User: The target is the S4 domain-containing protein YaaA, from the Terrabacteria group: MKKIFISTEYITLNQFLKMAGLINNGGQAKFWLLENEVIVDKKKEDRRGRKLYDQMIVKIGNQLYQIVKTDESR

The starting nanobody, numbered sequentially like the target: EVQLVESGGGVVQPGRSLRLSCAASGFTISSYPMHWVRQAPGKGLEWIGNIKPGGTIYYNPSLKSLVTISRDDSTNTLYLQMNSLRAEDTAIYYCAKSLLPDPPIIFSENNLYWGKGTLVTVSS

Predicted starting complex, target first:
């Protein structure tokens, strides 16, 4: 399982796909989601604006991702 | 040309401390988020933490108590201090440069320029 570290309360599925290297820009997300299955919390997800919060699990093919929120250190 | 050269690796006994260095060239280290990432034998990548252009530091919550990241802008060098090392800390340690100055995700392995790595072996 790969961990994706964020500093914000959430990221969108669009942002996730771009940072995971699956799309080059947010405009590609709609077509990509029509052709590729994404599972969020054990349910198929096709909304590029889906909010992904801390501890949520995203599955794409056989790869699992966990969203991990981390806080700044001073 | 961007180059990242890690150094300071080697064989170290359990319980000891070790400081790794990453000499950067071809860019100004304070202009991009800089990361430390490690890979234990037969394991996936594990993000250790980063330091952002403004000096804000983020750590992997599971490693926060064991490591300290710092940056020396005058020498264009990134550092990783590791304390109380254990056998499970045996890994190749990579320095990495973000391709973006302010990415929306703190860490993803796909938008980084990677150094060559330095091997740390923790063994009695």
């Amino acid at each position: 399982m790969k961990k994706i570290f964020i500093s914000t309360e959430y990221i969108t599925l669009n942002q996730f796909l771009k940072m995971a290297g699956l799309i080059n820009n947010g405009g590609q997300a709609k077509f990509w989601l029509l052709e590729n299955e994404v599972i969020v919390d054990k349910k198929k997800e096709d909304r590029r604006g889906r909010k992904l919060y801390d501890q949520m699990i995203v599955k794409i093919g056989n790869q699992l991702y966990q969203i991990v929120k981390t806080d700044e250190s001073r | 040309e961007v180059q990242l050269v890690e150094s300071g690796g080697g064989v170290v006994q359990p319980g000891r401390s070790l400081r790794l260095s990453c000499a950067a060239s071809g860019f100004t280290i304070s202009s991009y988020p800089m990361h430390w990432v490690r890979q234990a034998p037969g394991k996936g990548l594990e993000w250790i933490g980063n330091i952002k252009p403004g000096g804000t530091i983020y750590y992997n919550p599971s490693l926060k108590s064991l490591v300290t990241i710092s940056r020396d802008d005058s020498t264009n060098t990134l550092y990783l201090q590791m304390n109380s090392l254990r056998a499970e800390d045996t890994a190749i340690y990579y320095c990495a440069k973000s391709l973006l100055p302010d990415p929306p995700i703190i860490f993803s392995e796909n938008n980084l320029y990677w150094g060559k790595g330095t091997l740390v072996t923790v063994s009695s």

All structures and outcomes here come from computation, not experiment.

Binder Tyr58, in CDR2, rests against target Ser7, Thr70, Asp71 and Glu72. Would the Tyr58Leu variant bind less well than the starting design?

Advisor: Yes, it is predicted to bind less well. No reliable pose emerges, but leucine may cover this patch less fully than a flat ring.

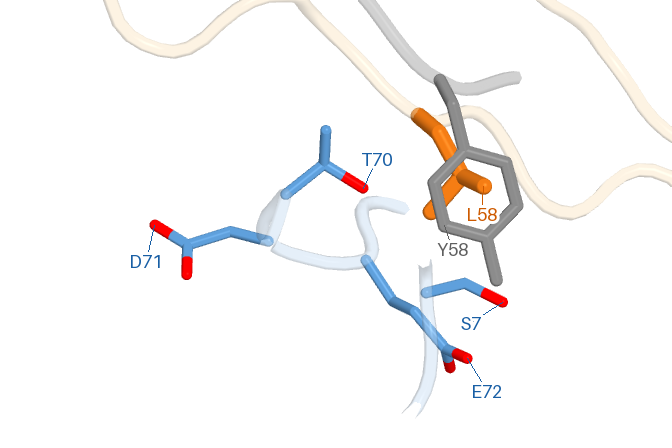
Tyr58Leu beside target Ser7, Thr70, Asp71 and Glu72, with the old side chain gray, the new one orange and target residues blue. Only one of the repeated predictions is pictured each time, with dashes for its possible hydrogen bonds; a bond that most other predictions lack is treated as absent in the text.

User: In CDR3, binder Phe107 touches target Phe5, and their backbones hydrogen-bond. Would Phe107Glu be a gain or a loss for binding?

Advisor: A predicted loss. The pose is uncertain, though a charged carboxylate is probably a poor partner for that nonpolar ring.

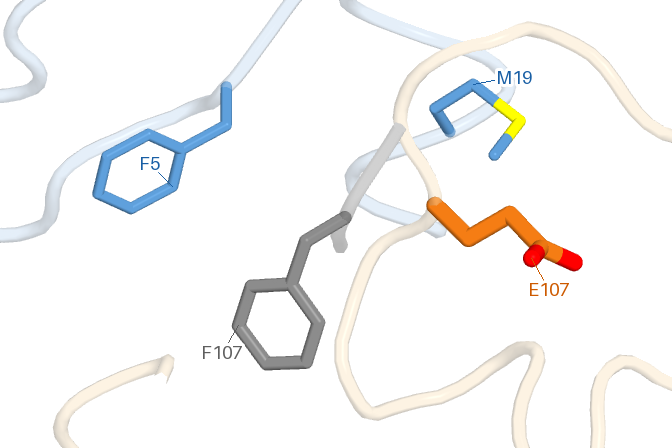
Phe107Glu laid onto the earlier pose, with target Phe5 and Met19.

User: Binder Pro104 touches target Met19, and binder Glu109 forms a salt bridge with target Lys2. Does Pro104Ala/Glu109Leu bind more tightly than the starting design?

Advisor: No, less tightly in the predictions, with no dependable pose. A floppier loop or the missing charge could be responsible.

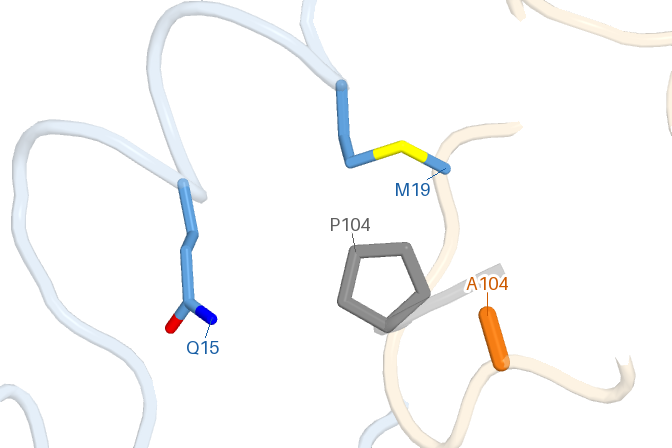
Pro104Ala laid onto the earlier pose, with target Gln15 and Met19.

User: Back at the contact with target Phe5, would Phe107Tyr tighten or loosen the grip?

Advisor: It is predicted to tighten it, making this variant the current lead. Tyrosine keeps the same packing and backbone bond, so the contacts do not explain the hydroxyl's benefit.

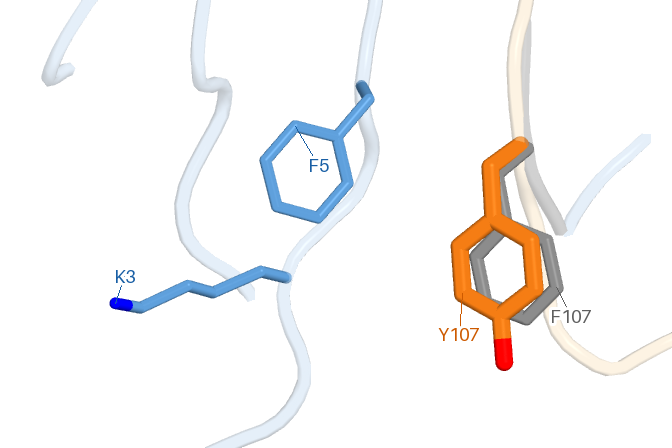
Phe107Tyr with target Lys3 and Phe5.

User: Binder Leu100 has no persistent contact, while binder Ser108 touches target Met19 and hydrogen-bonds to its backbone. Does Leu100Asn/Ser108Leu enhance binding?

Advisor: Yes, it enhances predicted binding, and both substitutions are kept. Binder Leu108 trades the hydrogen bond for packing against target Ile4, Met19 and Ala20, while binder Pro103 and Ile105 gain contacts. Burying nonpolar surface plausibly helps, although binder Asn100, still without a steady partner, could contribute indirectly.

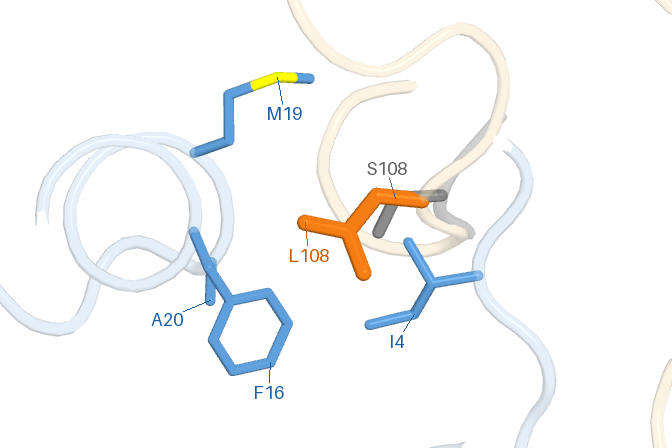
Ser108Leu with target Ile4, Phe16, Met19 and Ala20.

User: Binder Tyr58 covers the patch around target Thr70, and binder Tyr107 meets target Phe5. Would Tyr58Phe/Tyr107Phe bind less well than the current lead?

Advisor: Yes, less well, as modelled. Both rings keep their contacts. Undoing the earlier gain at binder position 107 may account for it, but the two effects are not separated.

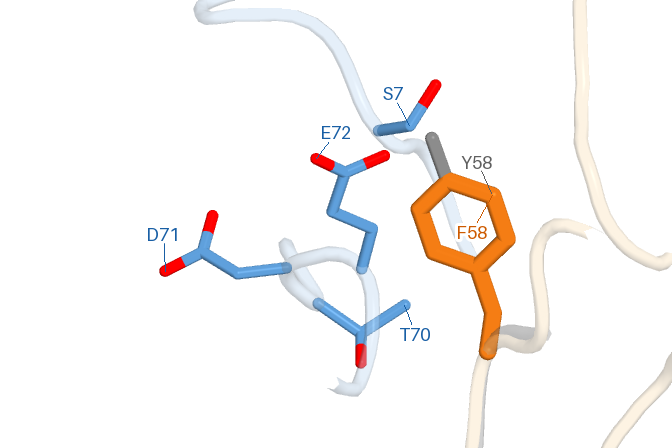
Tyr58Phe with target Ser7, Thr70, Asp71 and Glu72.

User: Binder Ile105 nestles among target Ile4, Ile6, Ile11, Phe16 and Met19. Would Ile105Val be a gain or a loss?

Advisor: A computed loss. Valine keeps the other contacts but no longer reaches target Phe16, so it probably underfills this hydrophobic pocket in the current lead.

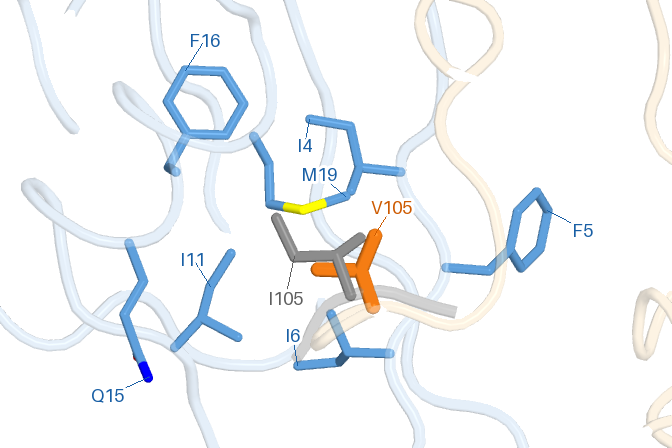
Ile105Val among target Ile4, Ile6, Ile11, Phe16 and Met19.

User: Binder Pro104 and Asn111 both lean on target Met19. Does Pro104Tyr/Asn111Tyr bind more tightly than the current lead?

Advisor: No, it is expected to bind less tightly. Binder Tyr111 still touches target Met19, while binder Tyr104 pairs backbones with target Ser7 and touches target Thr8. Binder Ile105 loses target Ile4 and Ile6, suggesting that the loop sits less snugly in the pocket.

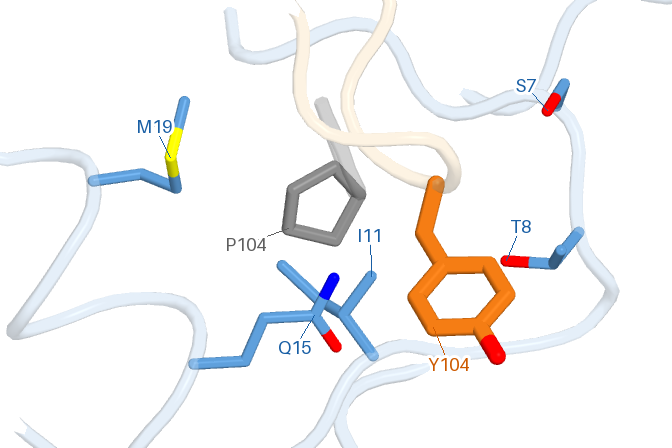
Pro104Tyr with target Ser7, Thr8 and Met19.

User: Taking only binder Asn111, beside target Met19, would Asn111Phe tighten or loosen the grip?

Advisor: Loosen it greatly, by prediction. The phenylalanine finds no lasting contact, and the interface rearranges around target Thr70 and Asp71. A bulky ring here may disturb how the binder seats.

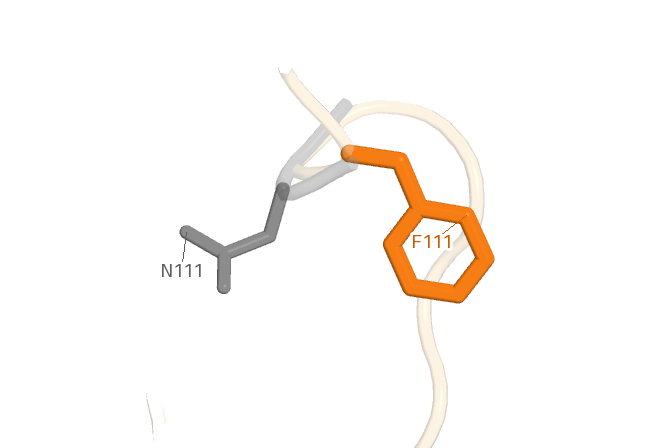
Asn111Phe, with the earlier binder laid onto the new pose.

User: Binder Ile105 reaches into the pocket toward target Phe16, and binder Leu108 touches target Ile4, Met19 and Ala20. Does Ile105Val/Leu108Phe enhance binding?

Advisor: Yes, modelled binding improves, and this becomes the current lead. Binder Phe108 keeps leucine's partners and adds target Tyr65, while the valine again misses target Phe16. Since Ile105Val alone is unfavorable, the gain likely comes from the larger ring covering more hydrophobic surface.

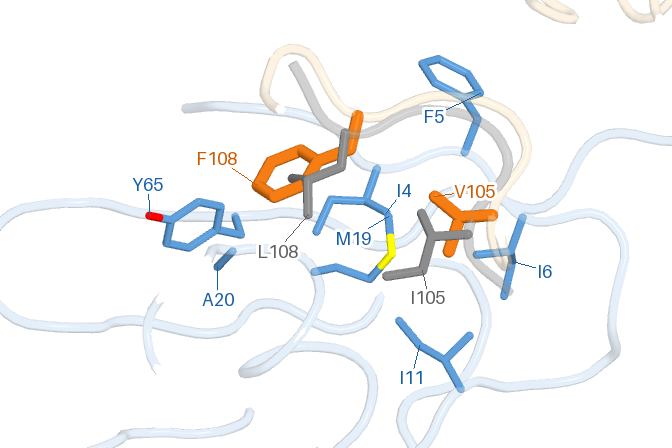
Ile105Val/Leu108Phe with target Ile4, Ile6, Ile11, Met19, Ala20 and Tyr65.

User: Binder Tyr107 lies against target Phe5, and binder Asn110 only grazes target Met19 and Ala20. Would Tyr107Val/Asn110Tyr bind less well?

Advisor: Yes, far less well in the predictions. Binder Val107 holds target Phe5 and adds target Ile6 and Ser7. Binder Tyr110 touches target Lys2 and hydrogen-bonds to the backbone of target Lys3. However, binder Val105 loses target Ile4, Ile6 and Met19, which probably outweighs the additions.

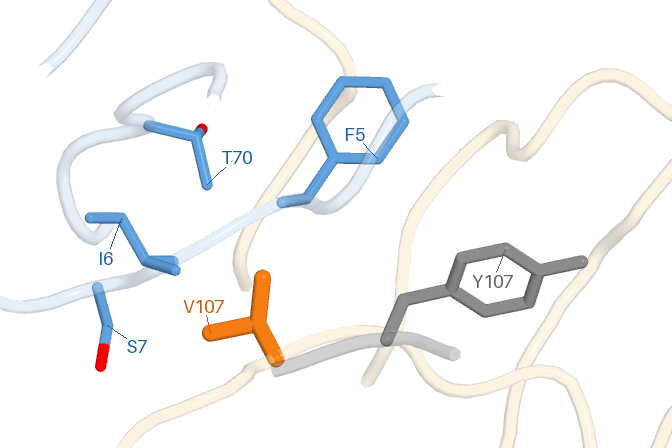
Tyr107Val with target Phe5, Ile6, Ser7 and Thr70, the earlier binder laid onto the new pose.

User: Binder Tyr58 still meets target Ser7, Thr70, Asp71 and Glu72. Would Tyr58Trp be a gain or a loss?

Advisor: A predicted loss. Tryptophan touches the same residues, so the contacts leave the reason open.

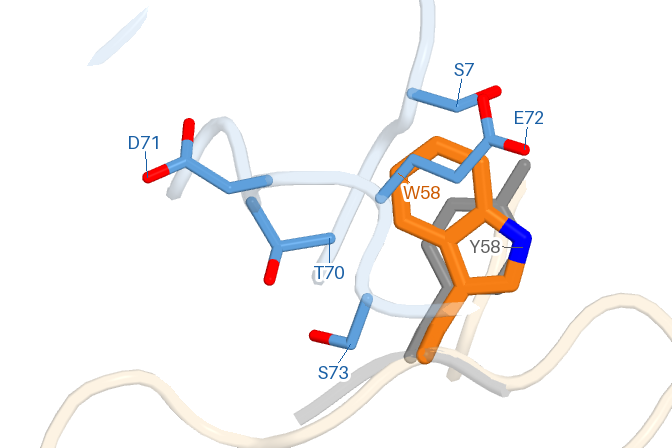
Tyr58Trp with target Ser7 and Thr70 through Ser73.

User: Binder Ile106 pairs backbones with target Phe5 and touches target Phe5, Ile6, Ser7 and Thr70. Binder Glu109 has its salt bridge to target Lys2. Does Ile106Ala/Glu109Gln bind more tightly?

Advisor: No, less tightly, as computed. Alanine keeps the backbone bond but loses target Ser7 and Thr70, and glutamine touches target Lys2 without a salt bridge. Either reduced packing or lost charge pairing could explain it.

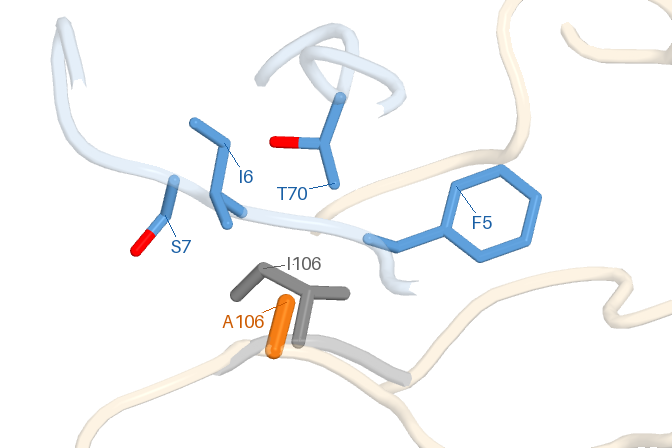
Ile106Ala with target Phe5, Ile6, Ser7 and Thr70.

User: Would Tyr107Thr, at the position paired with target Phe5, tighten or loosen the grip?

Advisor: It is expected to loosen it sharply. No trustworthy pose results, but a small polar side chain probably cannot replace ring-against-ring packing.

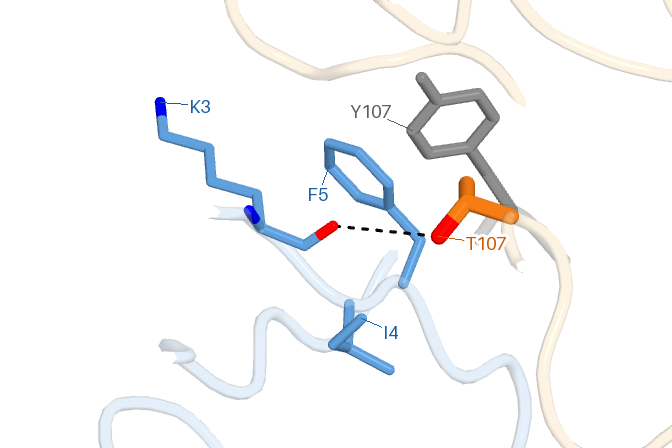
Tyr107Thr with target Lys3, Ile4 and Phe5.

User: Binder Tyr58 lies on the patch around target Thr70, and binder Asn110 skims target Met19 and Ala20. Does Tyr58Phe/Asn110Ser enhance binding?

Advisor: No, predicted binding is about the same, so the current lead stays. The ring keeps its contacts, and binder Ser110 gains a hydrogen bond to the backbone of target Met19 as binder Asn111 loses one. The tyrosine's hydroxyl seems dispensable, unless the substitutions offset each other.

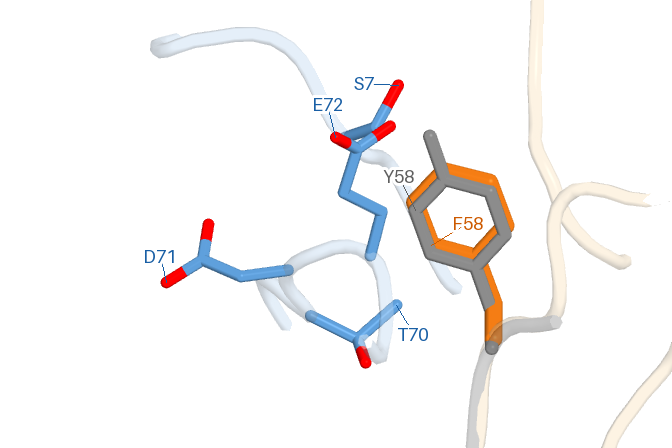
Tyr58Phe beside target Ser7, Thr70, Asp71 and Glu72.

User: Binder Ile106 spans target Phe5, Ile6, Ser7 and Thr70. Would Ile106Val bind less well than the current lead?

Advisor: No, it is predicted to bind better, and it is carried forward. Valine keeps those partners and the backbone bond, while binder Asn110 gains a hydrogen bond to the backbone of target Met19. A smaller, still branched side chain may let the loop settle more comfortably.

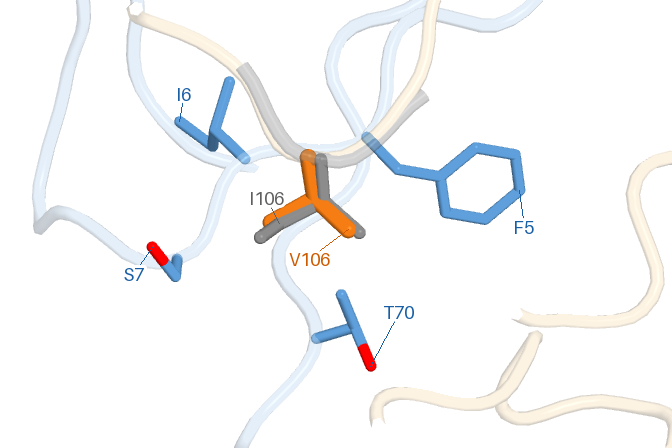
Ile106Val with target Phe5, Ile6, Ser7 and Thr70.

User: In CDR2, binder Thr56 touches target Glu72. Would Thr56Tyr be a gain or a loss?

Advisor: Neither one, as modelled, so threonine stays. The ring finds only the same partner, apparently adding little.

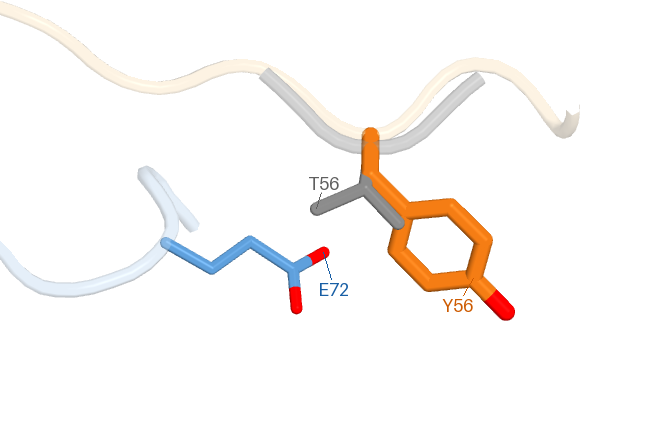
Thr56Tyr with target Glu72.

User: Binder Tyr58 covers the patch around target Thr70, and binder Phe108 meets target Ile4, Met19, Ala20 and Tyr65. Does Tyr58Asp/Phe108Asp bind more tightly?

Advisor: No, far less tightly by prediction, and the pose moves. Binder Asp58 keeps only target Thr70, with a hydrogen bond, and binder Asp108 has no stable contact. Short, charged side chains likely cannot replace the rings' packing, though each one's share is unknown.

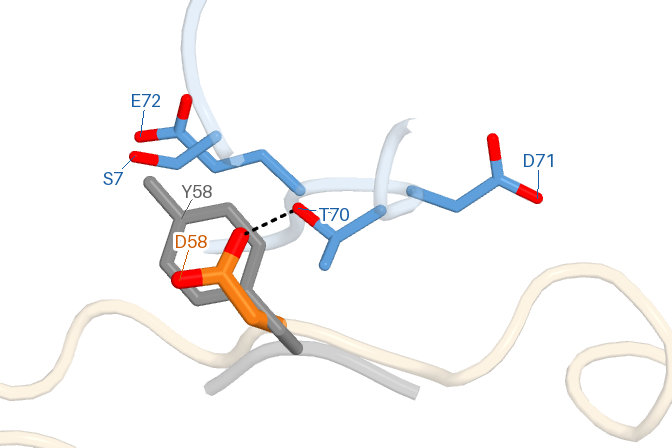
Tyr58Asp with target Ser7, Thr70, Asp71 and Glu72.

User: Which design is best overall?

Advisor: The Leu100Asn/Ile105Val/Ile106Val/Phe107Tyr/Ser108Phe variant, which has a confidently modelled interface and is predicted to bind far better than the start: EVQLVESGGGVVQPGRSLRLSCAASGFTISSYPMHWVRQAPGKGLEWIGNIKPGGTIYYNPSLKSLVTISRDDSTNTLYLQMNSLRAEDTAIYYCAKSLNPDPPVVYFENNLYWGKGTLVTVSS

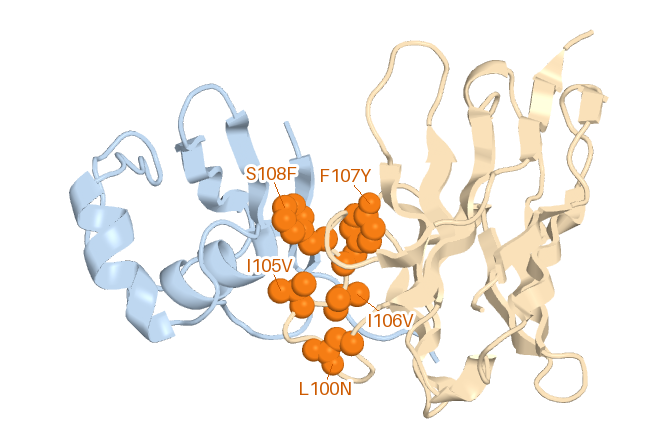
The final complex, with the target pale blue, the binder pale orange and side chains that differ from the start as orange spheres.

User: What does this target want from a binder?

Advisor: The predictions favor a CDR3 that pairs its backbone with the target strand at Phe5 and covers the neighboring hydrophobic surface. On the binder, that means a branched nonpolar residue at 105 (valine serves alongside Phe108), valine at 106, tyrosine at 107 and phenylalanine at 108, reaching target Tyr65. In CDR2, they favor tyrosine, or perhaps phenylalanine, at 58. Binder Pro104 and the salt-bridging Glu109 seem worth keeping, though neither is changed alone.

They disfavor glutamate or threonine at 107, leucine or tryptophan at 58, phenylalanine at 111, aspartates at 58 and 108 together, and combinations that cost binder residue 105 its hold on target Ile4 and Ile6.